The surface considered here is a patch where helices, strands and two loops of a small, compact domain come together. One of the loops is rich in acidic residues, and beside it lie greasy side chains, among them an exposed tryptophan. The target is a winged helix-turn-helix domain-containing protein from Holdemanella, and the chain shown may be one domain of it. Domains of this family commonly bind DNA. The binder is a nanobody, a single antibody domain that meets its target mainly through three loops, CDR1, CDR2 and CDR3. Every structure and every outcome below came from computation; none was measured at the bench.

The target sequence: MLKENIVDDSYLQFQDILLNKKEETLSCKNIKYQLSKYECSILSLLIRSELNTVPIWLVIEKVWQNMVDVDVKTVSLYISYVNRKLKALDSKAYIKFDEENIELCVNI

The starting nanobody: QVQLVESGGGVVQPGRSLRLSCAASGSISNIKKMGWYRQAPGKQRELVASIYRKNGYINYADSVKGRFTISRDNSKNTMYLQMNSLKPEDTAVYYCYAGVLERRPDGSLIFRAYWGQGTQVTVSS

Residues are numbered sequentially along each chain, not by an antibody scheme. On the target, Ile56, Trp57, Leu58, Ile60, Glu61, Val72 and Val75 lay in helices, Pro55, Phe97 and Asn101 in strands, and Asn66 to Asp71, Glu99 and Glu100 in loops. In the starting model, the binder's CDR3 supplied most of the contacts. Lys32 and Lys33 of CDR1 and Tyr52 of CDR2 packed on the target's Trp57, while the framework residues Tyr37 and Arg45 reached Asn66 and Met67. Each candidate below was built on the running best, which changed only when a candidate was predicted to do better.

The first candidate carried Phe111 to Met in CDR3. The binder's Phe111 packed on the target's Trp57 and Ile60, and its backbone hydrogen-bonded with the backbone of Val70. With this substitution, the target was predicted to be bound worse than by the running best, which therefore stayed the starting design. The model did not settle on a reliable placement for Met111, so its contacts cannot be described. A likely reason is the loss of an aromatic ring beside Trp57.

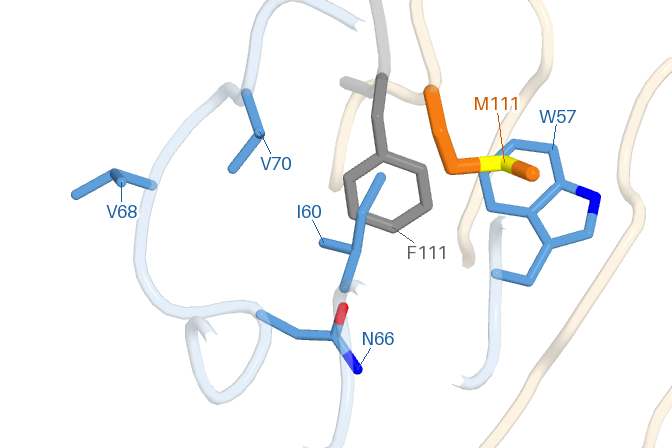
The binder's Phe111 (gray) and its replacement Met (orange), laid onto the earlier design's pose, with the target's Trp57, Ile60, Asn66, Val68 and Val70 in blue. Only one of the repeated predictions is pictured each time, with dashes for its possible hydrogen bonds; the text follows the consensus of the predictions, so the two can differ.

The next candidate changed the neighboring Ile110 to Arg. Ile110 packed on two acidic target residues, Asp69 and Asp71. Judged against the running best, the Ile110 to Arg variant's predicted hold on the target was looser, and the starting design was kept. No dependable pose emerged for Arg110. A positive charge near two aspartates might have been expected to help, and the contacts do not explain why it did not.

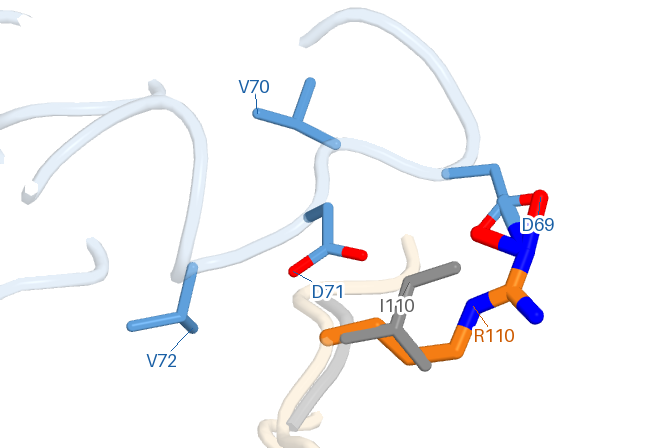
The binder substitution Ile110 to Arg, with the target's Asp69, Val70, Asp71 and Val72.

Leu109 to Thr came next. Leu109 packed on the target's Val72 and Glu99, and its backbone hydrogen-bonded with that of Val72. Carrying Thr109, the modelled complex appeared less stable than the running best, and the substitution was dropped. The position of Thr109 was not predicted with confidence. Threonine is smaller and more polar than leucine, so weaker packing against Val72 is a plausible cause.

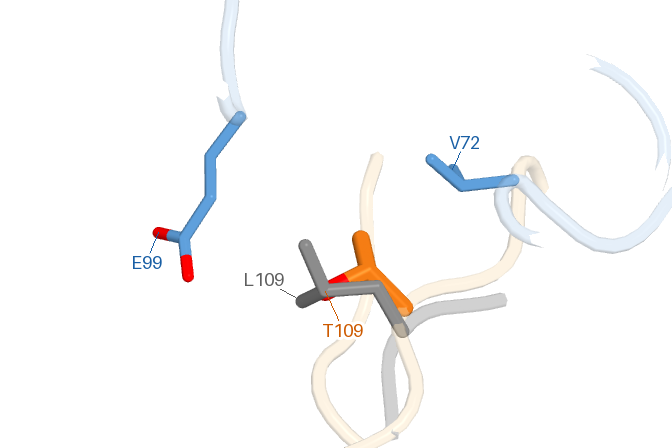
The binder substitution Leu109 to Thr, with the target's Val72 and Glu99.

The following candidate returned to position 111 with Phe111 to Gln. The old ring still packed on Trp57 and Ile60, with the backbone bond to Val70 beneath it. With Gln111 engineered in, the target was predicted to find the binder a much looser partner, and the running best was unchanged. Again no trustworthy placement was available for the new side chain. Glutamine is polar and has no ring, which probably suits this greasy part of the target poorly.

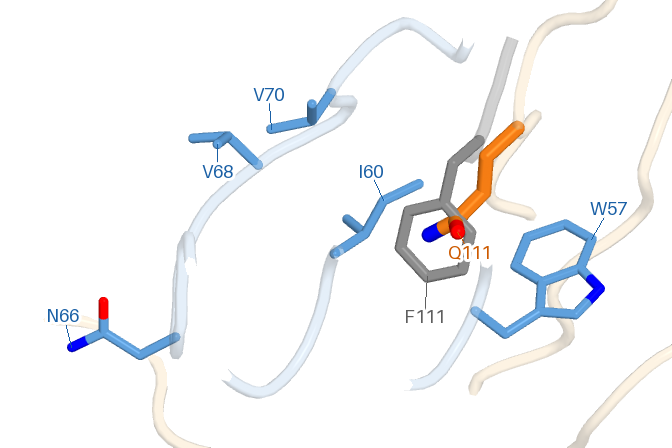
The binder substitution Phe111 to Gln, with the target's Trp57, Ile60, Asn66, Val68 and Val70.

Leu101 to Val tested a residue at the margin of the interface. Leu101, in CDR3, made only glancing contact with the target's Val72 and Glu99. With valine there, affinity for the target was predicted to decrease greatly, so leucine was retained. The model gave no firm position for Val101. Valine is only slightly smaller, and such slender contacts do not account for so large a predicted loss.

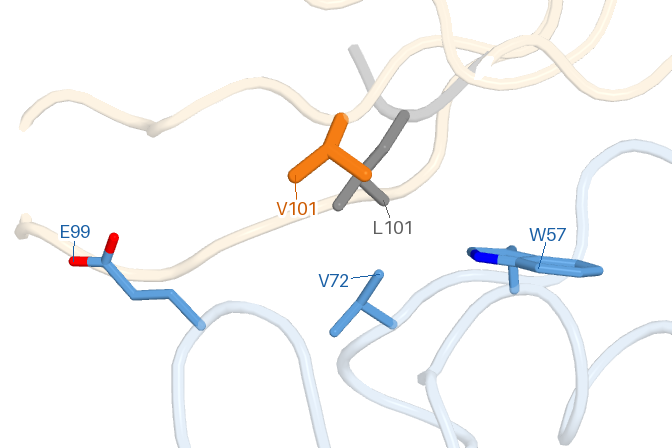
The binder substitution Leu101 to Val, with the target's Trp57, Val72 and Glu99.

Ile110 was then changed to Ala. As before, the isoleucine packed on the target's Asp69 and Asp71. Following this substitution, the target was predicted to be bound far worse than by the running best, and Ile110 remained. Where Ala110 would sit was left uncertain. Alanine has much less side chain to offer, so lost packing is a reasonable inference, though Arg110 showed that bulk alone was not enough.

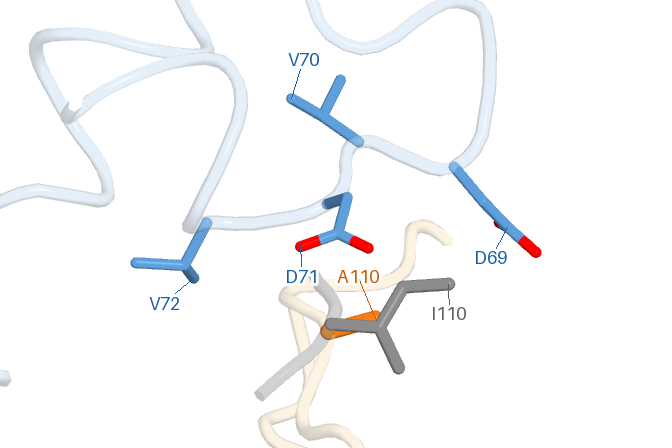
The binder substitution Ile110 to Ala, laid onto the earlier design's pose, with the target's Asp69, Val70, Asp71 and Val72.

Two substitutions were then made together, Arg104 to Pro and Phe111 to Leu. Arg104 formed a salt bridge with the target's Asp71, and Phe111 made its usual contacts with Trp57, Ile60 and Val70. Judged against the running best, the double variant's predicted hold on the target was far looser, and neither change was carried forward. Neither new residue was placed with confidence. Proline cannot make the salt bridge and leucine has no ring; either loss might have contributed, and this candidate cannot separate them.

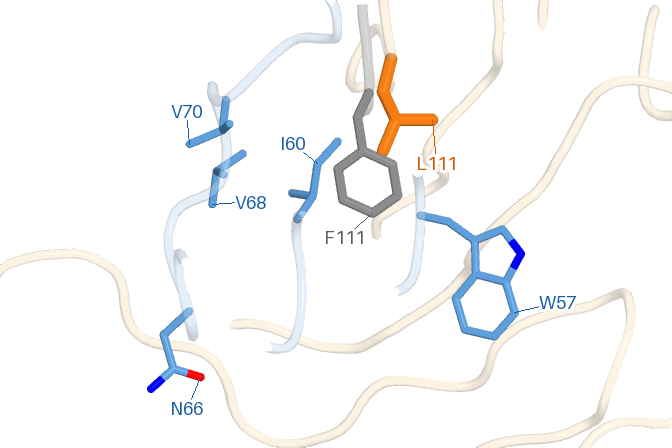
The binder substitution Phe111 to Leu, with the target's Trp57, Ile60, Asn66, Val68 and Val70.

Arg112 to Asn addressed another charged contact. Arg112 packed on the target's Asp69 and formed a salt bridge with it. Carrying Asn112, the modelled complex appeared far less stable than the running best, so the arginine stayed. The model offered no reliable pose for Asn112. Asparagine is shorter and uncharged, and the loss of the salt bridge with Asp69 is the likely reason.

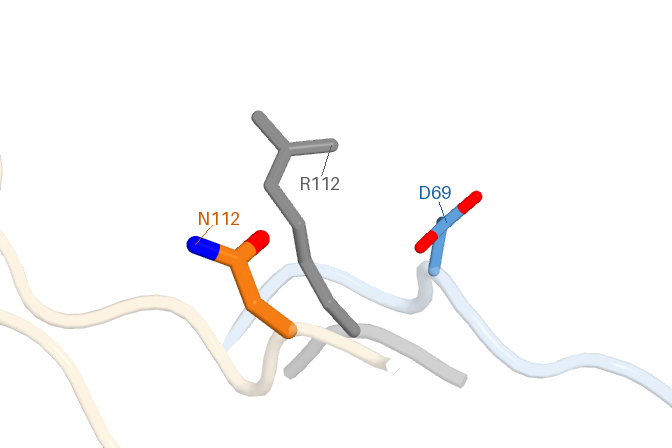
The binder substitution Arg112 to Asn, with the target's Asp69.

The next candidate paired Gly99 to Val with Leu109 to Asp. Gly99 had no steady contact with the target, while Leu109 packed on Val72 and Glu99 and shared a backbone hydrogen bond with Val72. If both were engineered in, the target was predicted to find the binder a much looser partner, and both were set aside. Neither residue had a well-defined place in the model. Asp109 would bring a negative charge toward Glu99, which probably hurt, but the share due to Val99 is unknown.

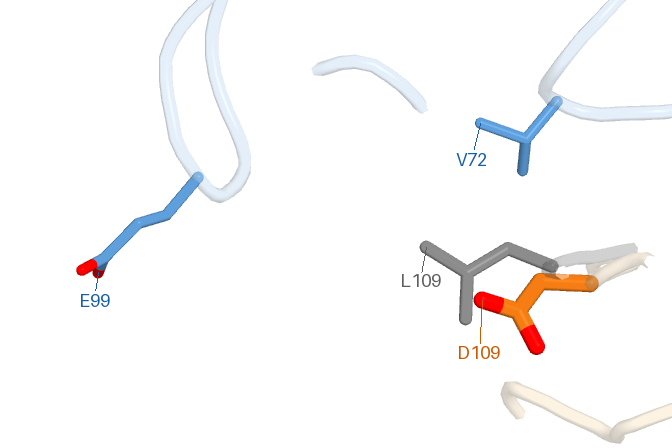
The binder substitution Leu109 to Asp, with the target's Val72 and Glu99.

Leu109 to Pro and Phe111 to Leu followed as another pair. Between them, the original residues packed on Val72, Glu99, Trp57 and Ile60, and made backbone hydrogen bonds with Val72 and Val70. With the pair in place, affinity for the target was predicted to fall greatly, and the starting design was still the running best. No confident arrangement was found for either residue. Proline lacks the backbone N–H that other residues have, which may have cost the bond with Val72, but the two effects remain entangled.

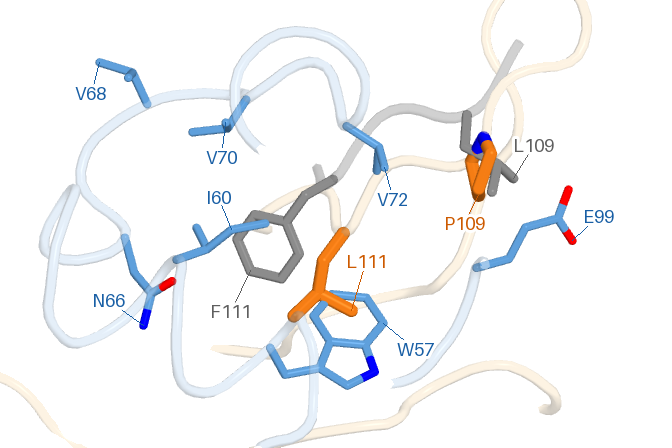
The binder substitutions Leu109 to Pro and Phe111 to Leu, laid onto the earlier design's pose, with the target's Trp57, Ile60, Asn66, Val68, Val70, Val72 and Glu99.

Attention then moved to CDR1, with Lys33 to Val. Lys33 packed on the target's Trp57 and Glu61 and formed a salt bridge with Glu61. Following this substitution, the target was predicted to be bound better than by the running best, and Val33 was carried forward. Val33 still packed on Trp57. Tyr97 gained a hydrogen bond to Glu61, while Tyr37 and Tyr97 lost theirs to Asn66 and Arg45 lost its packing on Met67. An apolar side chain may simply suit Trp57 better than a charged one, enough to outweigh the lost salt bridge.

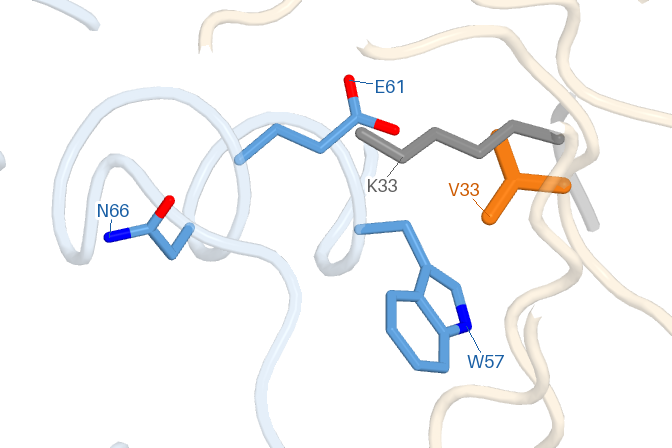
The binder substitution Lys33 to Val, with the target's Trp57, Glu61 and Asn66.

On this new background, Arg104 was changed to Tyr. Arg104 held its salt bridge with the target's Asp71. Judged against the running best, the Arg104 to Tyr variant's predicted hold on the target was looser, and Arg104 was kept. Tyr104 made no steady contact with the target. Tyrosine carries no positive charge to answer Asp71, which is the likely reason.

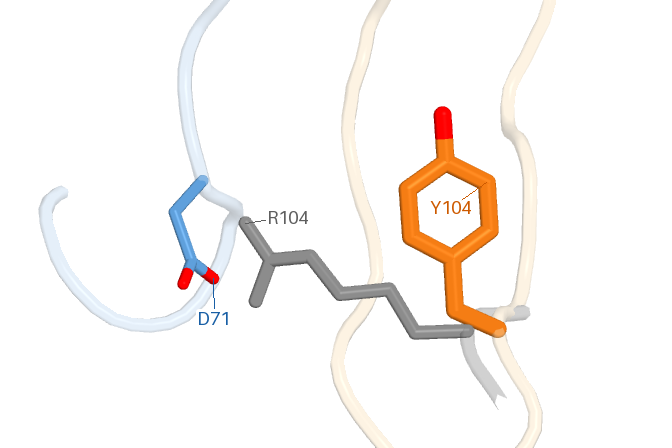
The binder substitution Arg104 to Tyr, with the target's Asp71.

Ile58 to Thr in CDR2 and Val100 to Thr in CDR3 were tried together. Neither original residue had a steady contact with the target. Carrying both, the modelled complex appeared more stable than the running best, and both threonines were adopted. Neither made a steady contact of its own; the one gain was packing of the binder's Lys32 on the target's Glu100. That explains little of the result, and the credit cannot be divided between the two.

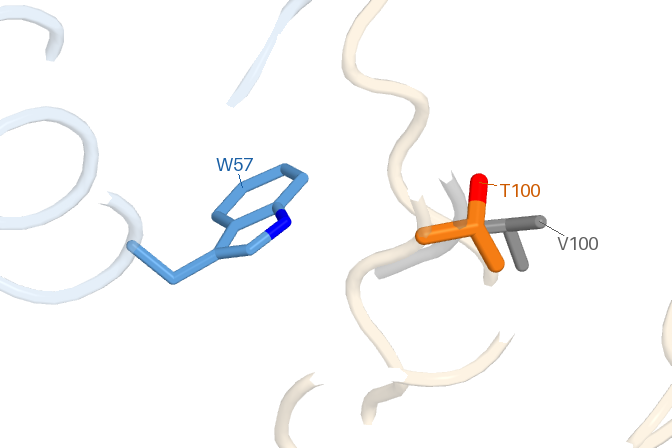
The binder substitution Val100 to Thr, with the target's Trp57.

Leu109 to Arg revisited a position still packed on Val72 and Glu99 and still backbone-bonded to Val72. With Arg109 engineered in, the target was predicted to find the binder an unchanged partner, so leucine stayed. Arg109 kept all of those contacts and added a salt bridge with Glu99, while the side chain of Tyr52 gained a hydrogen bond to the backbone of Leu58. The added charge pairing brought no predicted net gain, perhaps because it was offset by the cost of giving up a greasy side chain.

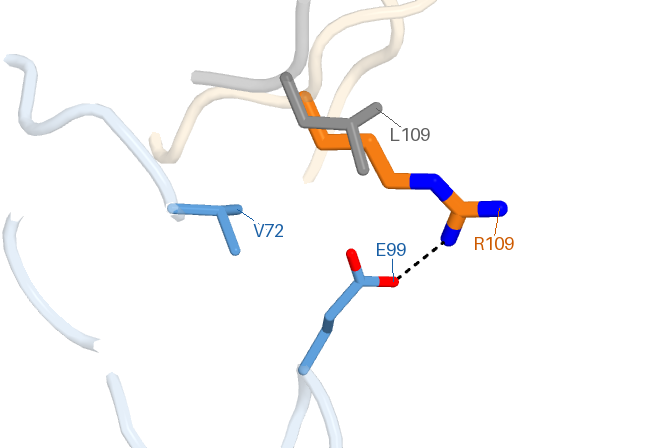
The binder substitution Leu109 to Arg, with the target's Val72 and Glu99.

The next candidate was Phe111 to Tyr. Phe111 packed on Trp57 and Ile60 and kept its backbone bond with Val70. With tyrosine there, affinity for the target was predicted to increase, and Tyr111 joined the running best. It packed on Ile56, Trp57, Ile60, Val70, Val72, Val75 and Glu99, retained the bond with Val70, and its side chain hydrogen-bonded to the backbone of Glu99. Tyr52 gained a bond to the backbone of Leu58 and Ala113 packed on Trp57, while Asn59 lost its packing on Leu58. Tyrosine keeps the ring and adds a hydroxyl, which probably suits a greasy site with a polar edge.

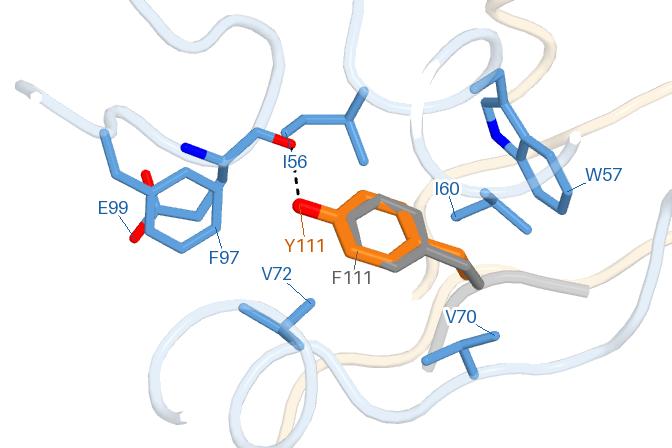
The binder substitution Phe111 to Tyr, with the target's Ile56, Trp57, Ile60, Val70, Val72, Phe97 and Glu99.

Gly99 to Trp placed the largest side chain where there had been none. Gly99 only grazed the target's Trp57. Following this substitution, the target was predicted to be bound far worse than by the running best, and glycine was kept. Trp99 did pack on Ile60, Met67 and Val68, Tyr97 bonded to Glu61, and Ile110 packed on Asp71. In exchange, Lys32 lost its packing and salt bridge with Glu100, and Tyr52 its packing on Pro55. The bulk probably disturbed contacts elsewhere.

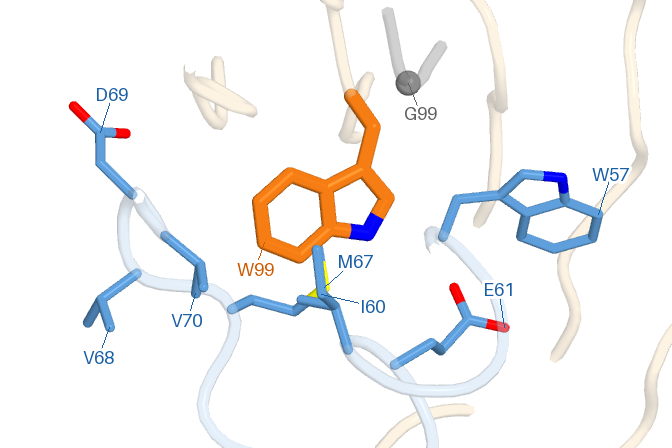
The binder substitution Gly99 to Trp, with the target's Trp57, Ile60, Glu61, Met67, Val68, Asp69 and Val70.

Tyr111 to His kept an aromatic ring at position 111. Tyr111 had the broad packing just described and its side-chain bond to the backbone of Glu99. Judged against the running best, the Tyr111 to His variant's predicted hold on the target was far looser, and tyrosine remained. His111 still packed on Ile56, Trp57, Ile60, Val70 and Val72 and kept the backbone bond with Val70, but lost Val75 and Glu99. Ser50 and Tyr52 gained bonds to Glu61 as Tyr37 lost its own, and Asn59 packed on Leu58. Histidine's smaller, more polar ring is a plausible cause.

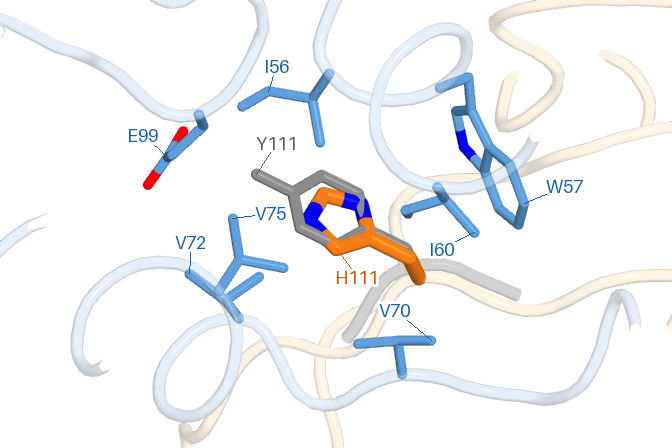
The binder substitution Tyr111 to His, with the target's Ile56, Trp57, Ile60, Val70, Val72, Val75 and Glu99.

Gly99 to Leu offered a smaller greasy side chain than tryptophan at the position that grazed Trp57. Carrying Leu99, the modelled complex appeared far less stable than the running best, and Gly99 was retained. Leu99 packed on Trp57, Tyr37 bonded to Asn66 and to the backbone of Gln65, and Ser50 bonded to Glu61. Yet Lys32 again lost both its contacts with Glu100, and Tyr37 its bond to Glu61. As with tryptophan, the added bulk probably cost more than its packing returned.

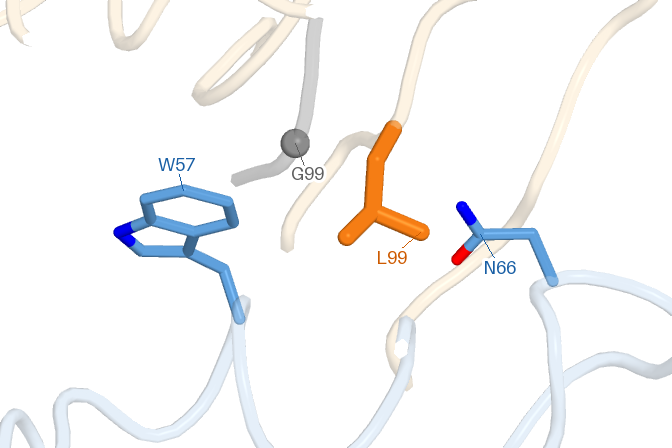
The binder substitution Gly99 to Leu, with the target's Trp57 and Asn66.

Arg104 to Met and Tyr111 to Phe were then combined. Arg104 held Asp71 by its salt bridge, and Tyr111 had its broad packing and its bond to the backbone of Glu99. With both engineered in, the target was predicted to find the binder a much looser partner, and neither was accepted. Met104 had no steady contact. Phe111 packed on Trp57, Ile60 and Met67 and kept the bond with Val70, but the bond to Glu99 was gone. Ser50 and Tyr97 gained bonds to Glu61 and Leu101 packed on Ile56, while Lys32 lost its packing on Glu100, Tyr37 its bond to Glu61 and Tyr52 its bond to Leu58. A lost charge and a lost hydroxyl may both have mattered; their shares are unknown.

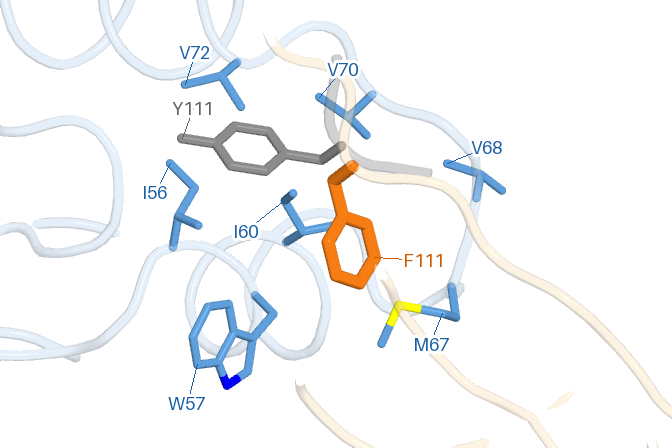
The binder substitution Tyr111 to Phe, with the target's Ile56, Trp57, Ile60, Met67, Val68, Val70 and Val72.

The overall best was therefore the candidate that introduced Tyr111, which also carried Val33, Thr58 and Thr100. It was predicted to bind far better than the starting design, and its modelled interface was a confident one.

The final nanobody: QVQLVESGGGVVQPGRSLRLSCAASGSISNIKVMGWYRQAPGKQRELVASIYRKNGYTNYADSVKGRFTISRDNSKNTMYLQMNSLKPEDTAVYYCYAGTLERRPDGSLIYRAYWGQGTQVTVSS

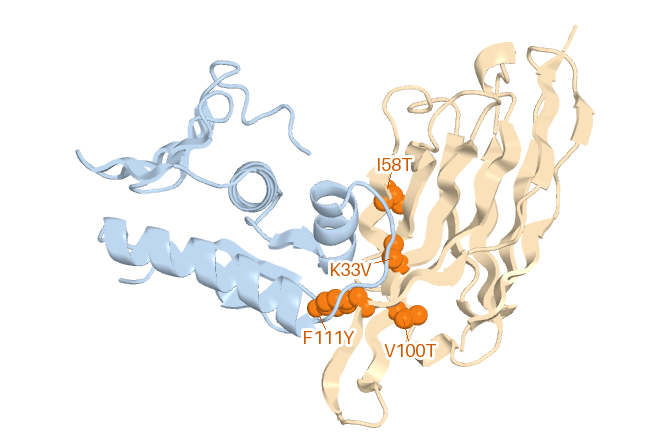
The whole final complex, with the target in pale blue, the binder in pale orange, and the side chains that differ from the start as orange spheres.

What the predictions favored was a binder with a greasy, aromatic center and positive charges facing the acidic loop. Position 111 was the clearest case. Tyrosine did best there, packing around Trp57 and bonding to the backbone of Glu99; phenylalanine served less well, and methionine, glutamine and histidine were all worse than the residue they replaced. Leucine at 111 also appeared only in losing candidates, though always with a second change. At position 33, apolar valine against Trp57 was favored over lysine, despite the salt bridge given up.

Arginines at 104 and 112 were worth keeping for Asp71 and Asp69. Tyrosine at 104 and asparagine at 112 each lowered the predicted affinity alone, while proline and methionine at 104 were tested only in company. Position 109 kept its backbone bond with Val72 with either leucine or arginine, which were predicted to be equivalent; threonine was worse, and aspartate and proline failed only as parts of pairs.

Isoleucine at 110 was preferred to both arginine and alanine, and leucine at 101 to valine, for reasons the contacts left partly open. Glycine at 99 was best left bare: tryptophan and leucine each cost a great deal, and valine fared badly alongside another change. The threonines at 58 and 100 were favored as a pair, without showing which mattered. For this target, then, the predictions advised against bulk at position 99, against losing the ring at 111, and against removing the positive charges that face Asp69 and Asp71.